Scientist: This site on a bacterial HIT family protein mixes leucines and a tryptophan with charged side chains and exposed backbone. How does a binder cover the greasy parts while satisfying the polar groups beside them?

The target sequence is: MPETHDCPLCKASDERLLWSDRHCRVIAVDDPDYAGYCRVIWHDHVREMSDLPASERRHVMDVVYAVEASLRALMQPDKINLASFGNMVPHLHWHVIPRFRDDRHFPEPVWGRAQREPEARPERTPKHDTLADRIRRAMQDPT

The starting minibinder, 81 residues long, is: NLYELFKTKKDKDLFIKYAKRIYKFLKKKGLTEGQLRGYQLLIKQGMPLEQIKDFLEPFKDDKFIKKEIKKMEKITKKLKQ

A model of the two together, with the target as the first chain:
């Protein structure tokens, strides 16, 4: 049974909002190890991608791709990681994480074994308004 | 943050008033609780008007929405550089 009353993504407080439409939103995640880390969060409490109708599945992925493209243009990371888990918070969201060969866990997943001591790289973090504007423009580009 | 850019409290209060009118419209149109909270988050965070317009894109041809957006546009033309 969905527990929307206790879900932190349903309560939607203290988020650093980058972009939103009527279906979903993009937030910046403050993680000292992973500059540019974003989440794409479906507004409604939906557990699985396949619980969405096909058009909404496509839409959320188009948003994920717009975030990925924006981060690639601004940060030139070595890789982007895309992941949808939900074990702790079973409310549909996607992680979009820029990866660099010198980041704390590379080539491991960000939840894996640390490979080196963390090094702050604040110059890698895109300015919030710049990233927000770029995501907005990416969502407006015809394909 | 849009709220840091208003030159007067009056303009800020008017912008919020129009945003609340739009909220009521969205509720009457049957947006879900989650979608309404998504709108409220845009307003609370002071997102630029362009982002609010993107949220409202499905209603871009609605006479009420067009009128409220025009009012908001007039106010945002007065913003600090």

Colleague: The structures and binding effects we can discuss all come from computation, not measurement. Each candidate is compared with the parent, the best design so far.

Scientist: Binder L41, in helix 2, rests against target R25. What does L41→D do to the strength of the complex?

Colleague: It is predicted to weaken it. The R25 contact goes, and the aspartate sits near target E15. Trading nonpolar packing for repulsion between negative charges probably explains the loss.

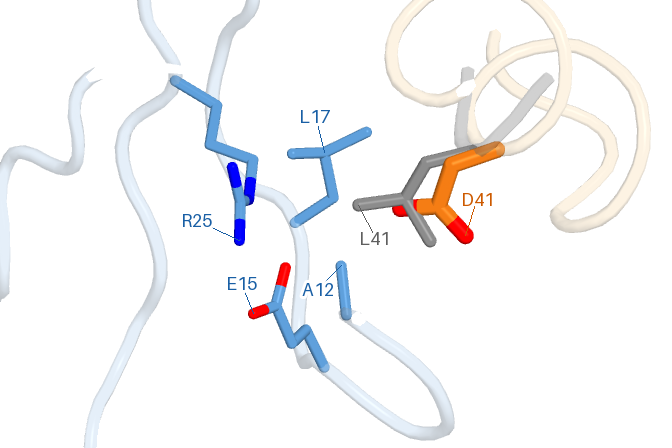
L41→D near target A12, E15, L17 and R25, with the old side chain gray, the new one orange and target residues blue. These views use one predicted model apiece and draw its polar contacts as dashes; the description keeps to bonds found in a majority of the models.

Scientist: Binder E4 lies in a loop, with no steady target contact. Does the E4→Y candidate retain less affinity than the parent?

Colleague: No, its predicted affinity is about the same. Tyrosine finds no lasting partner either, so E4 stays.

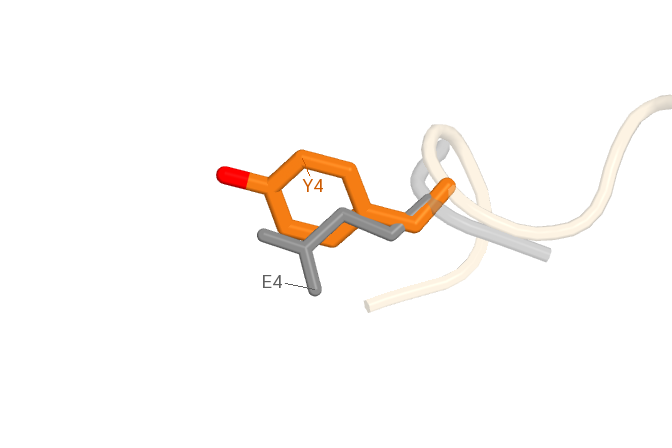
E4→Y, with no target residue near enough to draw.

Scientist: L31, another binder loop residue, also lacks a steady contact. Is L31→F worth pursuing for binding?

Colleague: Yes, it is predicted to bind better. F31 lies against target R22, while binder L41 gains contact with target S13, and binder F55 with target S20. The larger, flat ring plausibly reaches arginine surface that leucine cannot. This candidate becomes the parent.

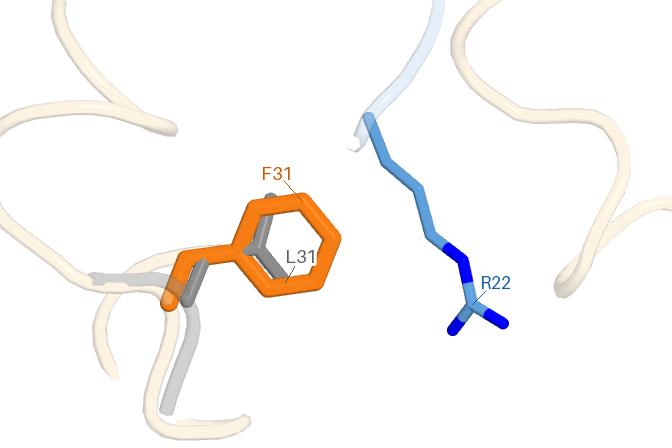
L31→F beside target R22.

Scientist: Binder G38, in helix 2, only grazes target S20 and H43. Does G38→W favour binding or disfavour it?

Colleague: Disfavours it, in the model. Tryptophan contacts target L17, S20, R25 and H43 and hydrogen-bonds to S20. However, binder L41 loses target S13 and R25, and binder L42 loses target L17. The bulky ring seems to make its contacts at its neighbours' expense.

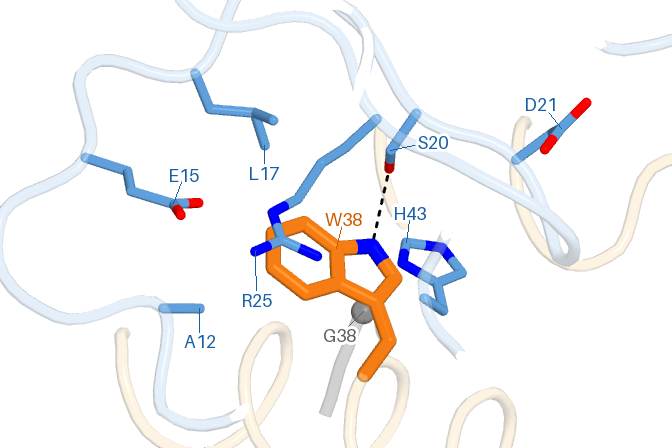
G38→W among target L17, S20, R25 and H43.

Scientist: Binder L56, in helix 3, has no stable target contact. Is the L56→V version a better binder than the parent?

Colleague: No, they are predicted to be on par. Valine makes no steady contact either, and binder L41 loses target S13 at no evident cost.

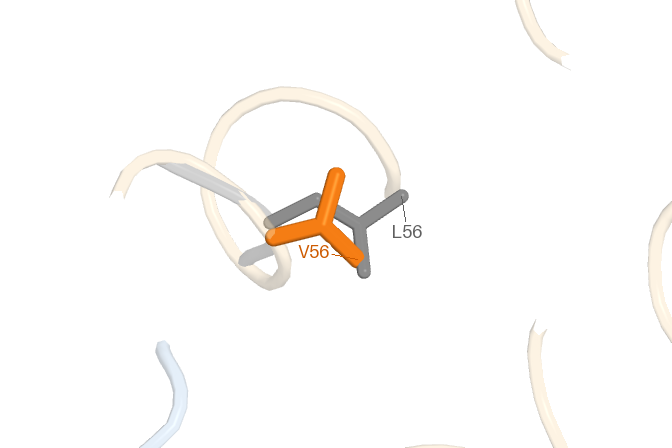
L56→V, with no target residue in drawing range.

Scientist: Binder D54, in helix 3, lies against target R136, forms a salt bridge with it and hydrogen-bonds to target Q140. Is binding better with D54→F?

Colleague: No, it is computed to be about the same. The ring instead meets target W19, D21, M139 and Q140. Binder L41 shifts from target S13 and R25 to L17, and binder R37 loses its hydrogen bond to the target's C10 backbone. New nonpolar packing may roughly offset the lost polar interactions.

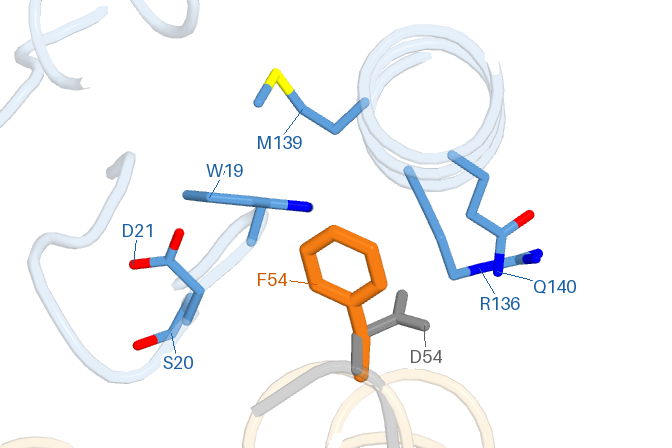
D54→F near target W19, D21, R136, M139 and Q140.

Scientist: Binder T76, in helix 4, makes no lasting contact with the target. What does T76→V do to the strength of the complex?

Colleague: Nothing notable is predicted. A methyl replaces a hydroxyl, and the position still does not engage the target.

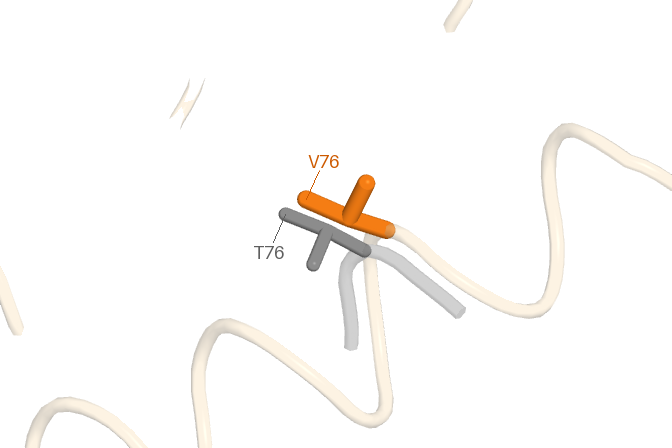
T76→V, with no target residue close enough to show.

Scientist: Binder E50, in helix 3, leans on target R136. Does the E50→Y candidate retain less affinity than the parent?

Colleague: No, it is expected to retain about as much. Tyrosine keeps the R136 contact. The backbone of binder G34 gains a hydrogen bond to target D44, while binder Q51 loses its contacts with target L18 and W19. Position 50 apparently does not need a negative charge.

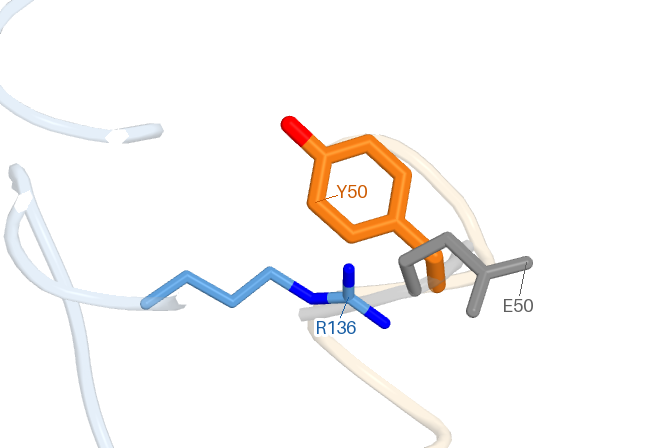
E50→Y beside target R136.

Scientist: Binder F55, in helix 3, covers target S20, D21 and R22. Is F55→Y worth pursuing?

Colleague: Not for binding, which is essentially unchanged in the prediction. Tyrosine keeps D21 and R22 but loses S20, and its hydroxyl brings no apparent benefit.

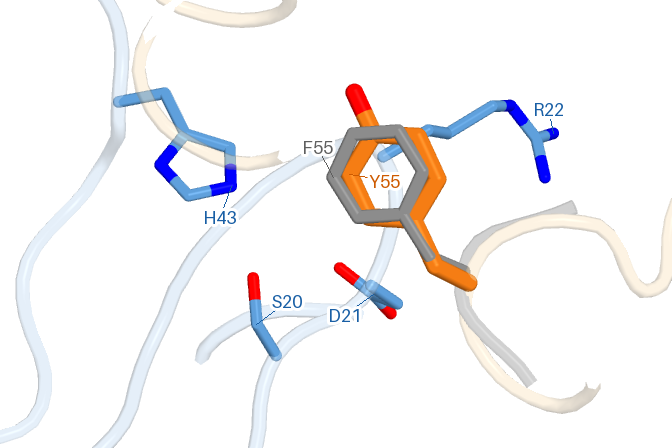
F55→Y near target S20, D21, R22 and H43.

Scientist: Against that same target stretch, does F55→K favour binding or disfavour it?

Colleague: It strongly disfavours predicted binding. No reliable bound arrangement emerges, so there are no contacts to interpret. A positive charge near target R22 may be unwelcome, but that is conjecture.

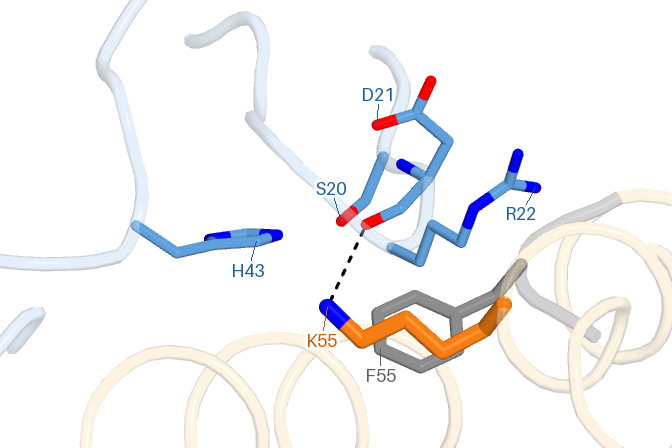
F55→K with target S20, D21, R22 and H43.

Scientist: F55→A removes the ring covering those residues. Is this version a better binder than the parent?

Colleague: No, they are modelled as on par. Alanine only brushes target S20. Binder P58 loses target R22, and binder L41 loses target S13. Meanwhile, binder Q35 trades its bond to the R22 backbone for packing and a hydrogen bond with the side chain, and the binder's G34 backbone bonds to target D44. These adjustments may compensate for the missing ring.

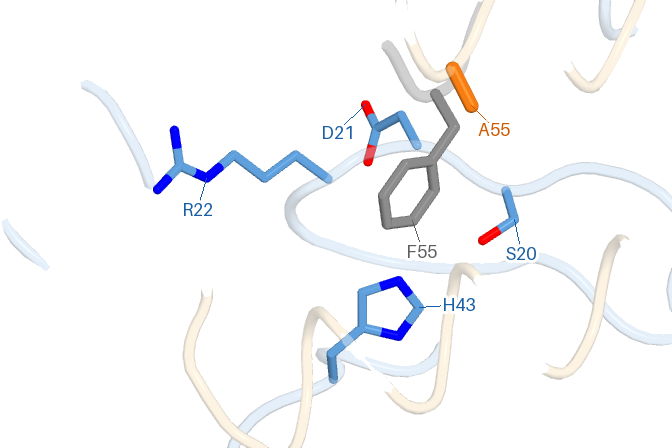
F55→A near target S20, D21, R22 and H43.

Scientist: E50→D shortens the binder side chain lying against target R136. Is binding better with this mutation?

Colleague: No, the prediction is about the same. Aspartate still reaches R136, suggesting that length matters little here.

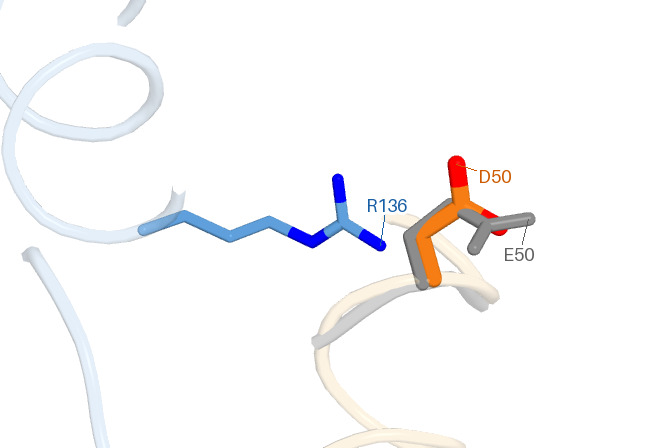
E50→D beside target R136.

Scientist: F55→M replaces the binder's ring over target S20, D21 and R22 with a flexible chain. What does that do to the complex?

Colleague: Weakens it, by prediction. Methionine keeps S20 and D21, but both it and binder P58 lose R22, and binder L41 loses target S13. Binder G34, Q35 and R37 gain contacts with target D44, R22 and C10, respectively. Alanine loses similar contacts without penalty, so these changes do not explain the result.

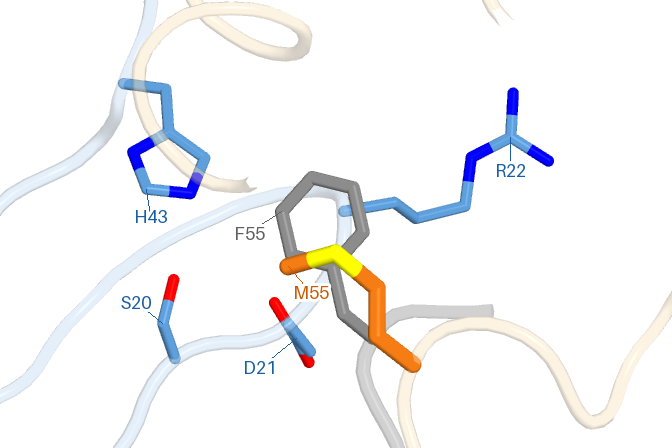
F55→M near target S20, D21, R22 and H43.

Scientist: In the parent, L41 touches target S13 and R25. Does the L41→W candidate retain less affinity?

Colleague: Yes, far less is predicted, and the binder cannot be placed with confidence. Tryptophan may be too large. Together with the aspartate result, this suggests a preference for a nonpolar side chain of moderate size.

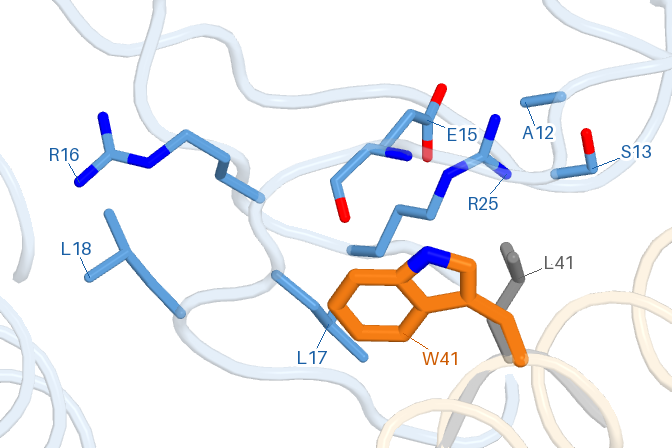
L41→W overlaid on the parent's pose, near target A12, S13, E15, L17 and R25.

Scientist: Binder L42, in helix 2, sits against target L17 and S20. Is L42→Q worth pursuing for binding?

Colleague: No, it is predicted to bind far worse. Glutamine touches the same residues, though binder E50 loses target R136. An amide pressed against leucine probably gives up water without gaining hydrogen bonds in return.

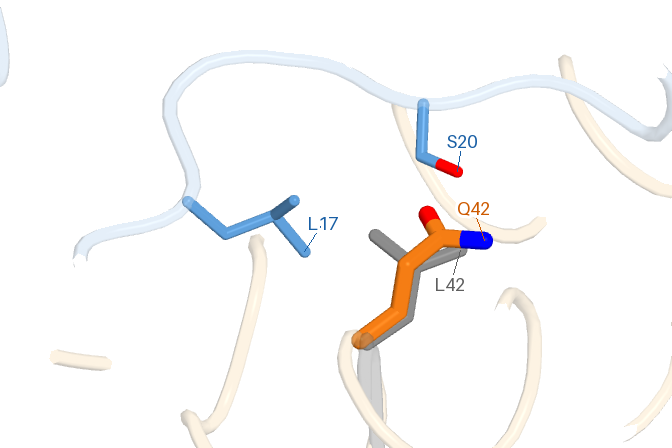
L42→Q beside target L17 and S20.

Scientist: Binder Q51, in helix 3, hydrogen-bonds to the target's L18 backbone and touches its W19. Does Q51→S favour binding or disfavour it?

Colleague: Favours it, in the prediction. Serine gives up both contacts and only skims target R136. However, binder R37 and L41 now meet target A12, with L41 leaving S13, and the binder's G38 backbone hydrogen-bonds to target S20. The smaller side chain may let helix 2 settle more snugly. This mutation is kept.

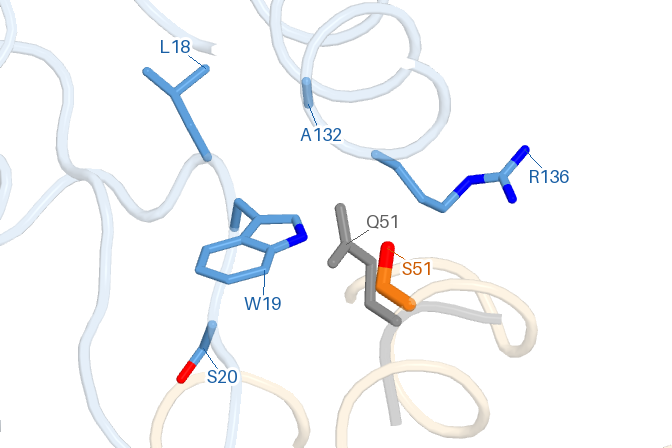
Q51→S near target L18, W19, S20, A132 and R136.

Scientist: Which design comes out best overall?

Colleague: The one carrying L31→F and Q51→S, which is predicted to bind far better than the starting design.

Its sequence is: NLYELFKTKKDKDLFIKYAKRIYKFLKKKGFTEGQLRGYQLLIKQGMPLESIKDFLEPFKDDKFIKKEIKKMEKITKKLKQ

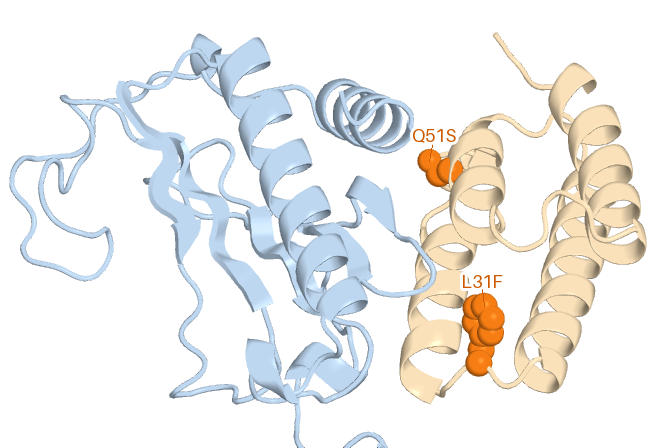
The final complex, with the target pale blue, the binder pale orange and the side chains from L31→F and Q51→S as orange spheres.

Scientist: What does this target want from a binder?

Colleague: The predictions favour a nonpolar centre, with binder L41 against target A12 and R25, L42 against target L17 and S20, and M47 against target L17 and L18. Binder F31, F55 and P58 gather around target R22. Polar residues complete the interface: binder Q35, R37 and Q45 bond to the target backbone, T32 to target D44, and D54 to target R136 and Q140.

On the binder, they favour an aromatic ring at 31, leucines at 41 and 42, glycine at 38 and a small serine at 51. Positions 50 and 54 tolerate the replacements tried, and 55 accepts tyrosine or alanine. They argue against tryptophan at 38 or 41, a negative charge at 41, a polar amide at 42, and lysine or methionine at 55.